Our target is the (S)-ureidoglycine aminohydrolase cupin domain-containing protein from Microbacteriaceae.

Here is the target sequence: MSEQFITAGSVDAAKREPFEVGEVQWVRRPGEGERDELSAGYWFITPEQTPGPMVVVAHADETIYIIEGRVRIEPEGSAAFEVSAGGSASMNKGVSATWTVLEPTVEFFVYS

And here is the starting minibinder: SREERRRQLAASVRQQLEAVMARVKNSDDEELKELLQYIYDNAESYSNDQLRALLEAMSRFFHDAAFGPAPLREALKEIIQ

In silico complex, binder last:
């Protein structure tokens, strides 16, 4: 077993930094700890930052929990669904889905 | 529709390319910057499989510390061959 790795954080918009789309506050940055593919943080996104639906292809398994807001997710070949505050979703690496941000959203995510 | 899906994929590829170009704006990897612009200009020429692979590679660039500019450049070149 390698060195012990522990990190913690609470949602704090002041700690946001630019991301692919929107902003991210990392709890566990890519490359922290022993697993390069594992990362976690808070994603901050508004409808104005994504003026229309966008296709996302998961580069690793992804699990999300919506703290506030609402998104619509349409997996390729499956029915769309919405996730809002208190809701969760999980998807395998390689899943292609169209995302629509319906309200200003704060999402906790884990890539693994 | 398949055609609508292709247009959505290409638009999403261009959006992600803008994010990658911003991230590497100050890099001295001029080959990568030229490649990103080339893919951007030709995004509607790629197959759906290529577009999905491009999206996956660019997502990995933002989320995998071992997958930096040089591995990204090589992956992008392979995808658009």
């Amino acid at each position: 077993m390698s060195e012990q790795f522990i990190t913690a954080g609470s949602v704090d918009a002041a700690k946001r930094e630019p991301f692919e789309v929107g902003e991210v506050q990392w709890v566990r940055r890519p490359g922290e700890g022993e697993r390069d593919e594992l990362s976690a943080g808070y994603w901050f996104i508004t409808p104005e930052q994504t003026p229309g639906p966008m296709v996302v292809v998961a580069h690793a398994d992804e699990t999300i929990y919506i703290i506030e807001g609402r998104v619509r997710i349409e997996p390729e070949g499956s029915a769309a669904f919405e996730v809002s505050a208190g809701g969760s979703a999980s998807m395998n690496k390689g899943v292609s889905a169209t995302w629509t941000v319906l309200e200003p959203t704060v999402e906790f995510f884990v890539y693994s | 529709s398949r055609e609508e899906r292709r247009r959505q994929l290409a638009a999403s590829v261009r959006q992600q390319l803008e994010a990658v170009m911003a991230r590497v704006k100050n890099s001295d990897d001029e080959e990568l910057k030229e490649l990103l612009q080339y893919i951007y200009d030709n995004a509607e020429s790629y197959s759906n499989d290529q577009l999905r692979a491009l999206l996956e590679a660019m997502s990995r660039f933002f989320h995998d510390a071992a997958f930096g500019p040089a591995p990204l450049r090589e992956a992008l070149k392979e995808i658009i061959q």

Nothing here comes from an assay; the structures and the effects on binding are all a model's predictions.

Scoring of L9F with M58S places this variant below the starting design in predicted binding. Leu9, on the binder's first helix, rests against the target's Val55, while Met58, on the binder's third helix, has no steady partner. After the substitutions the model cannot place the binder reliably, so we cannot tell which one does the harm.

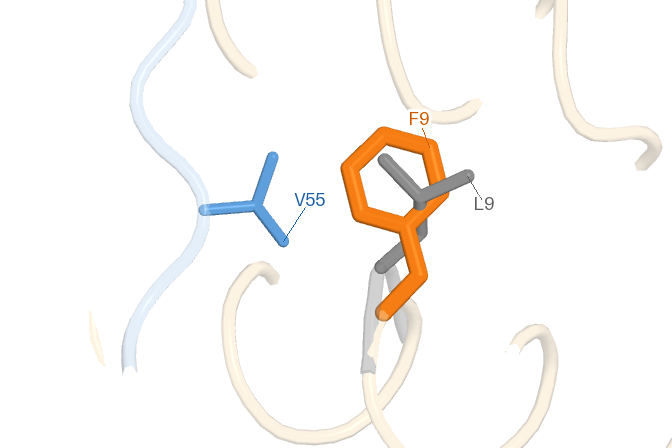
L9F, overlaid on the earlier pose beside target Val55, with the old side chain gray, the new one orange and the target blue. Each close-up shows one of several predicted models, with close polar atoms joined by dashes; the text follows the consensus of the predictions, so the two can differ.

If we introduce R5L and S12V, we see looser predicted binding. The binder's Arg5 forms a salt bridge with target Glu76 and hydrogen bonds to target Ser96 and Thr98, and its Ser12 bonds to the backbone of target Val55. The variant has no dependable pose, but neither hydrocarbon side chain could make those bonds, which plausibly explains the loss.

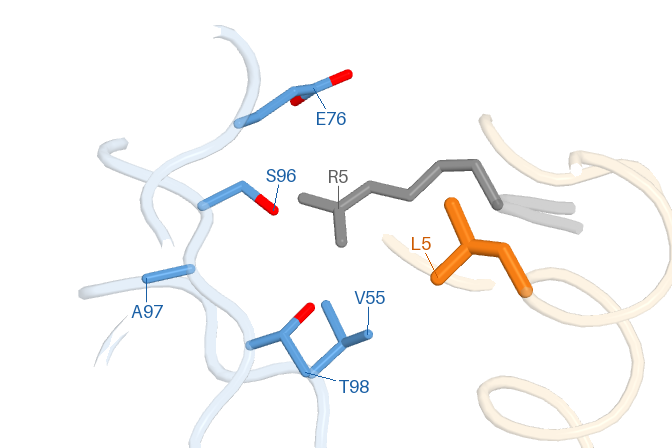
R5L beside target Glu76, Ser96 and Thr98.

Against the target, D64P makes for a worse predicted binder. Asp64 sits in a binder loop near the target's Asp36, so removing its charge might seem helpful. But proline also constrains the backbone and may distort the loop, although we have no trustworthy pose to check.

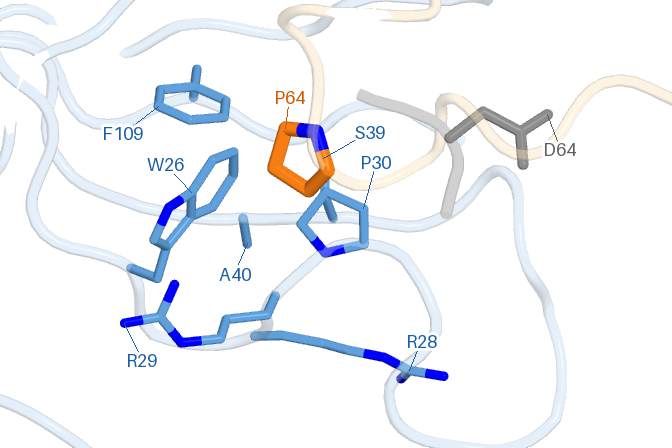
D64P, overlaid on the earlier pose near target Trp26, Pro30 and Ser39.

Scoring of Q16R with E56Q puts predicted binding far above that of the start. The binder's Gln16 hydrogen bonds to target Glu20; the longer, positive arginine forms a salt bridge there, lies against target Glu20 and Val21, and bonds to the backbone of target Val55. On the third helix, Gln56 trades glutamate's salt bridge with target Lys93 for a hydrogen bond to the backbone of target Ala58. Either substitution could drive the gain, and we carry both forward.

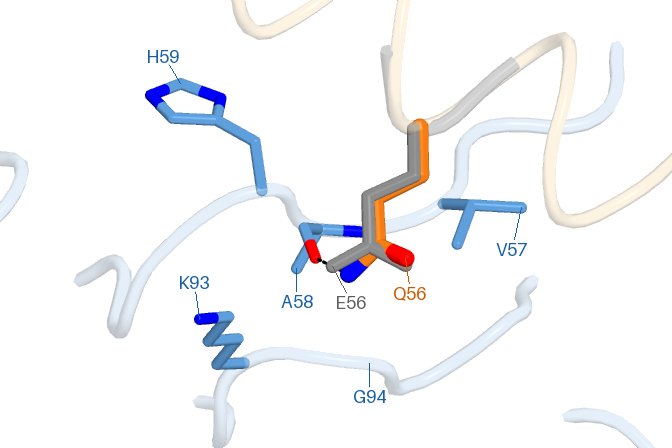
E56Q among target Val57, Ala58, His59 and Lys93.

Add A10I and R52K, and the model predicts tighter binding. Binder position 10 has no steady target contact before or after, and the binder's Lys52, like the arginine, touches target Val57 and pairs with target Glu76. The contacts do not explain the gain, but both substitutions join the best design so far.

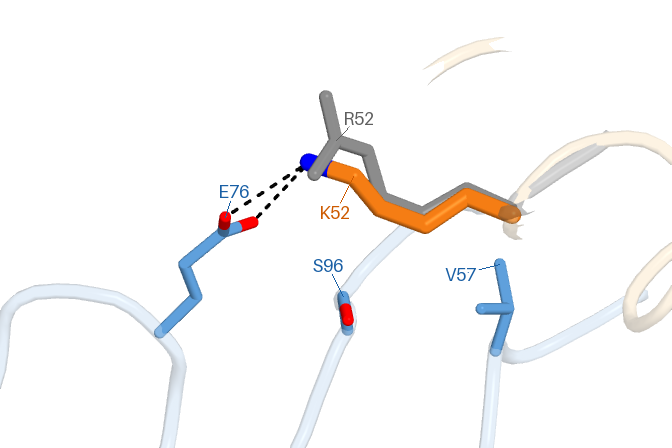
R52K beside target Val57, Glu76 and Ser96.

R5K makes for an essentially unchanged binder in the prediction. By now the binder's Arg5 only grazes target Glu76, and lysine finds a salt bridge with target Glu74 instead. That pair may be too exposed to water to add much, and we keep arginine.

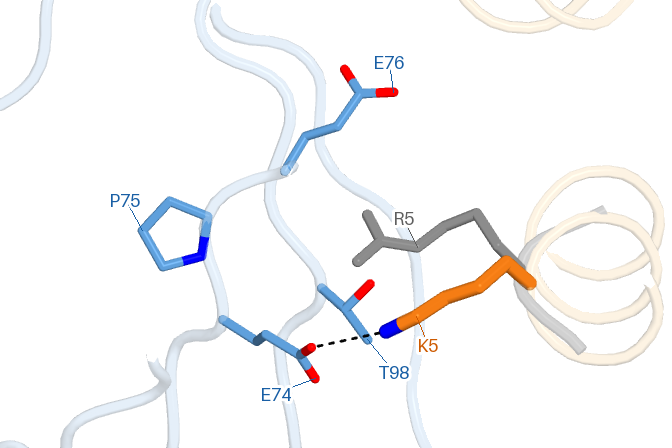
R5K near target Glu74 and Glu76.

Scoring of F62Y leaves predicted binding level with the best design so far. Both rings, on the binder's third helix, lie against target Phe19 and Glu20, so the hydroxyl seems tolerated. The binder gains a few contacts elsewhere while its Arg16 loses the salt bridge, perhaps an even trade. Phenylalanine stays.

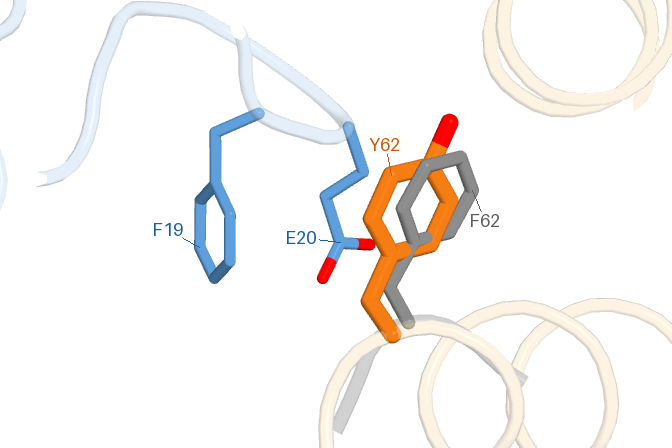
F62Y beside target Phe19 and Glu20.

If we introduce L9Q and D64E, predicted binding holds steady. The binder's Gln9 meets target Val55 as leucine does, suggesting that this contact need not be strictly hydrophobic. In the binder's loop, Glu64 puts a negative charge near target Asp36, with no evident net cost. Neither is kept.

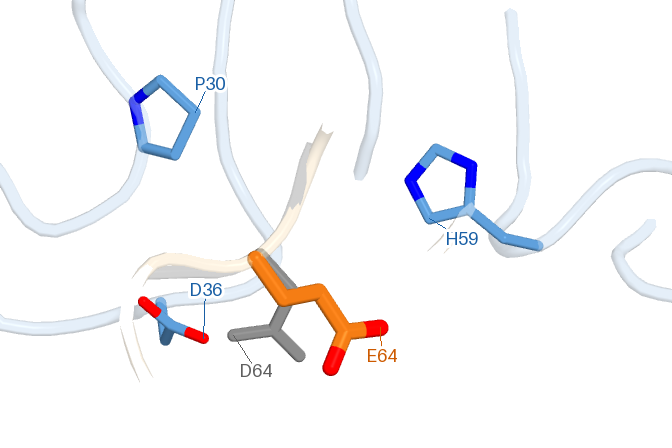
D64E near target Pro30, Asp36 and His59.

Together, F62L and H63F make for a worse binder in the model. The binder's Phe63 keeps histidine's contacts with target Phe19, His59 and Tyr111, and adds target Trp26 and Phe109. Its Leu62, however, loses target Phe19 and scarcely reaches Glu20. Losing that ring may outweigh the new packing, or histidine's polarity may matter.

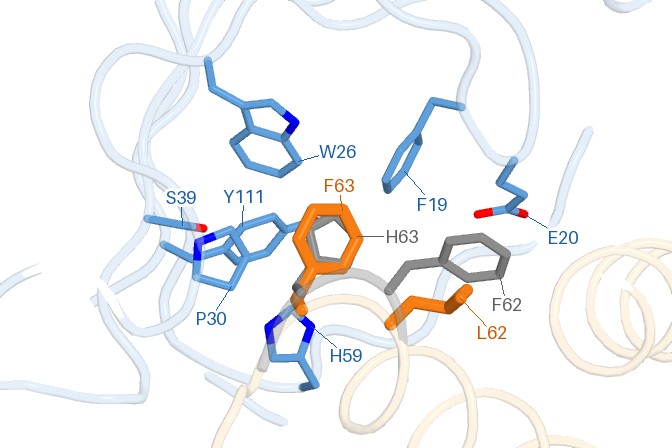
H63F and F62L among target Phe19, Glu20, Trp26, His59 and Tyr111.

In predicted binding, R60L scores alongside the best design so far. Either side chain reaches from the third helix to target His59, so this contact probably depends on the carbon chain more than on the charge. We stay with arginine.

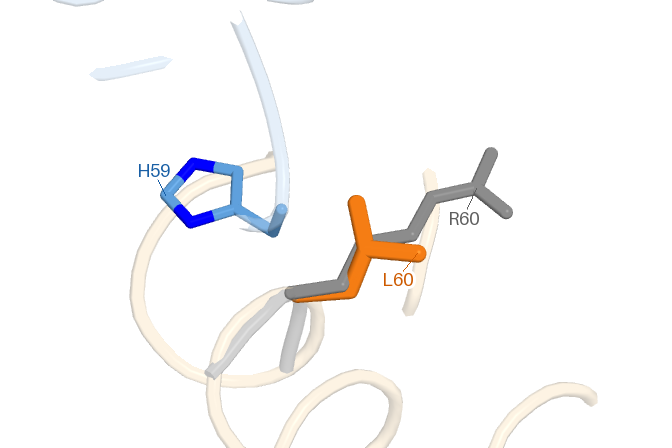
R60L beside target His59.

With K52Y and A65L, we see looser modelled binding. The binder's Tyr52 shifts onto target Val55 and Ser96, giving up target Val57 and the salt bridge to Glu76, while its Gln56 and Ser59 lose their hydrogen bonds. In the binder's loop, Leu65 keeps target Pro30 and adds Gly31. The lost polar contacts are a likely cause, though neither substitution is tested alone.

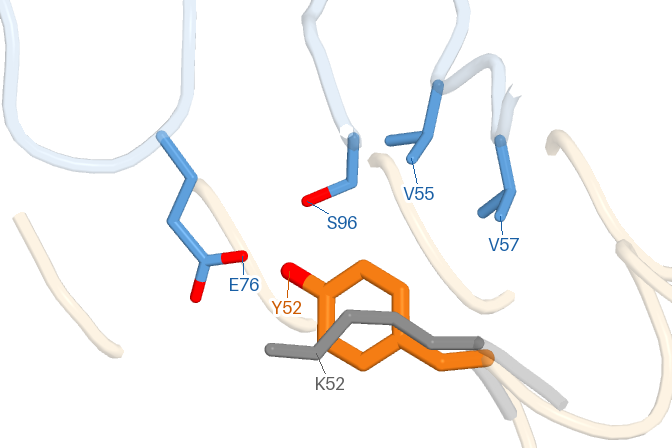
K52Y among target Val55, Val57, Glu76 and Ser96.

L55F makes for a far worse predicted binder. The binder's Leu55, on the third helix, nestles against Val55 and Val57 of a target strand; phenylalanine meets that strand's Val56 and Val57 instead. The binder's Arg16 also loses its backbone hydrogen bond, and its Phe62 leaves target Phe19. The ring appears too bulky here, shifting contacts on both helices.

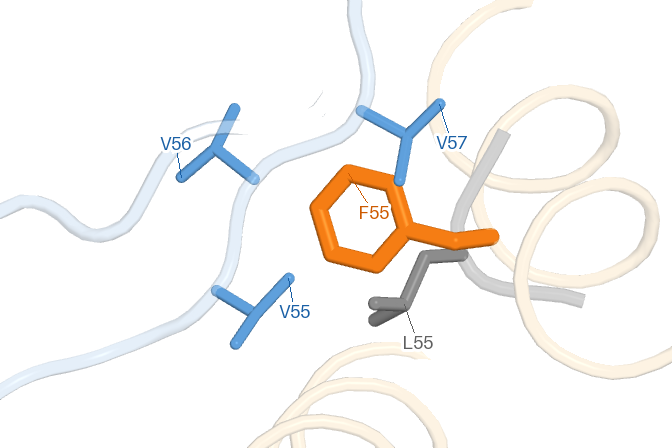
L55F against target Val55, Val56 and Val57.

Scoring of R60M with D64E predicts binding on a par with the best design so far. The binder's Met60 preserves the contact with target His59, and its Glu64 now leans on that histidine too. Again, position 60 seems not to need a charge. We take neither forward.

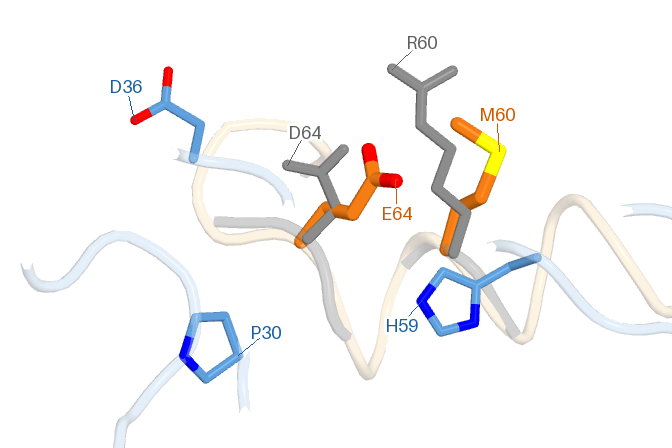
D64E and R60M near target Pro30, Asp36 and His59.

If we introduce F62D, predicted binding is far looser. The binder loses the ring that covers target Phe19 and Glu20, and no reliable pose emerges. Aspartate offers little packing surface and would bring a negative charge toward that glutamate, so both effects probably hurt.

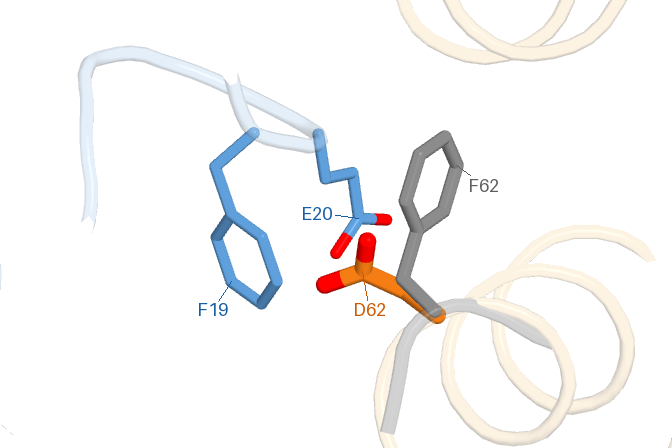
F62D, overlaid on the earlier pose beside target Phe19 and Glu20.

Pairing L55W with M58K makes for a much worse binder in the computation. Tryptophan replaces the binder's leucine against target Val55 and Val57, and lysine replaces a methionine that only brushes target Glu20. The model settles on no convincing arrangement. Crowding would fit what we see with L55F, though the lysine may contribute.

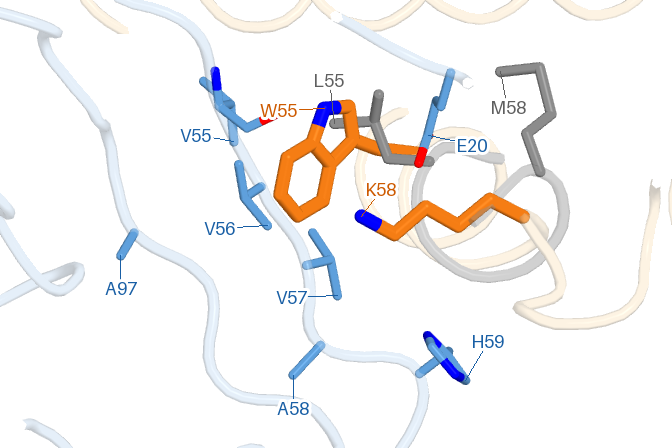
L55W and M58K, overlaid on the earlier pose near target Glu20, Val55 and Val57.

Scoring of Q8I places it above the best design so far in predicted binding. The binder's Gln8, on the first helix, merely skims target Pro53, Val55 and Thr98, whereas isoleucine settles against target Pro53 and Met54. A branched hydrocarbon plausibly suits that nonpolar patch, and the binder's Gln15 also gains a hydrogen bond to target Thr50. We keep this substitution.

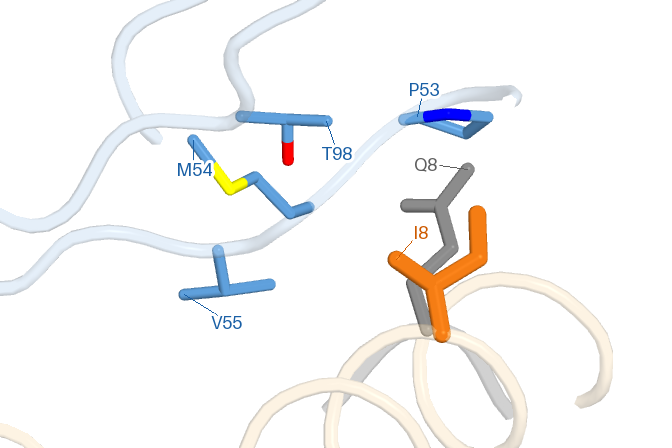
Q8I beside target Pro53, Met54, Val55 and Thr98.

Introduce Q56I and F62I, and we can expect looser binding. The binder's Ile56 still touches target Val57 and His59, but its side chain cannot bond to the backbone of target Ala58. Its Ile62 still meets target Phe19 and Glu20, but without an aromatic face. Either loss could account for the result.

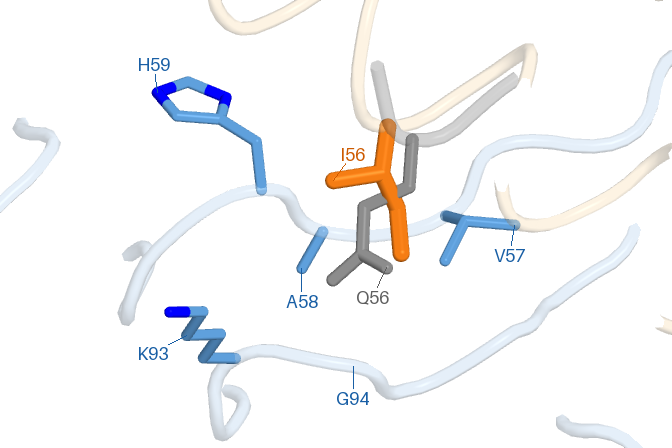
Q56I among target Val57, Ala58 and His59.

Against the target, R23Y with F62Y makes for much the same predicted binder. On the binder's first helix, Arg23 hardly reaches target Pro18 and Phe19, and tyrosine finds no steady partner. The binder's Tyr62 again preserves the ring's contacts while its Arg16 loses the salt bridge. Neither substitution is retained.

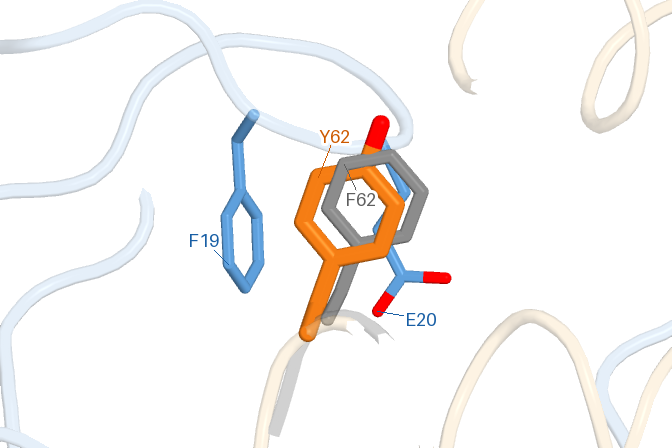
F62Y against target Phe19 and Glu20.

The best design overall therefore carries Q8I, A10I, Q16R, R52K and E56Q, and is predicted to bind far better than the start, through a confidently modelled interface.

Here is its sequence: SREERRRILIASVRQRLEAVMARVKNSDDEELKELLQYIYDNAESYSNDQLKALLQAMSRFFHDAAFGPAPLREALKEIIQ

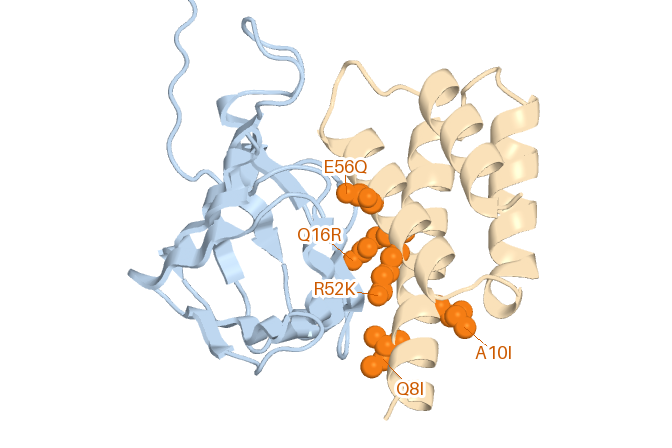
The whole final complex, with the target pale blue, the binder pale orange and side chains that differ from the start as orange spheres.

So what does this target want? On the binder's first helix, the predictions favor a hydrophobic side chain at 8 against target Pro53 and Met54, with serine at 12 and arginine at 16 bonding to the backbone of target Val55, the arginine also reaching target Glu20. On the third helix, they favor a positive charge at 52 for target Glu76, leucine at 55 against the target's valines, glutamine at 56 for the backbone of target Ala58, and an aromatic ring at 62 beside histidine at 63, both on target Phe19. The preferences at 12, 16, 52, 56 and 63 rest on paired substitutions and are less certain, while 60 accepts charged and nonpolar side chains alike.

The predictions argue against large rings at binder position 55, aspartate at 62 and proline at 64, and they suggest caution wherever added hydrophobic surface costs a hydrogen bond to the target's backbone.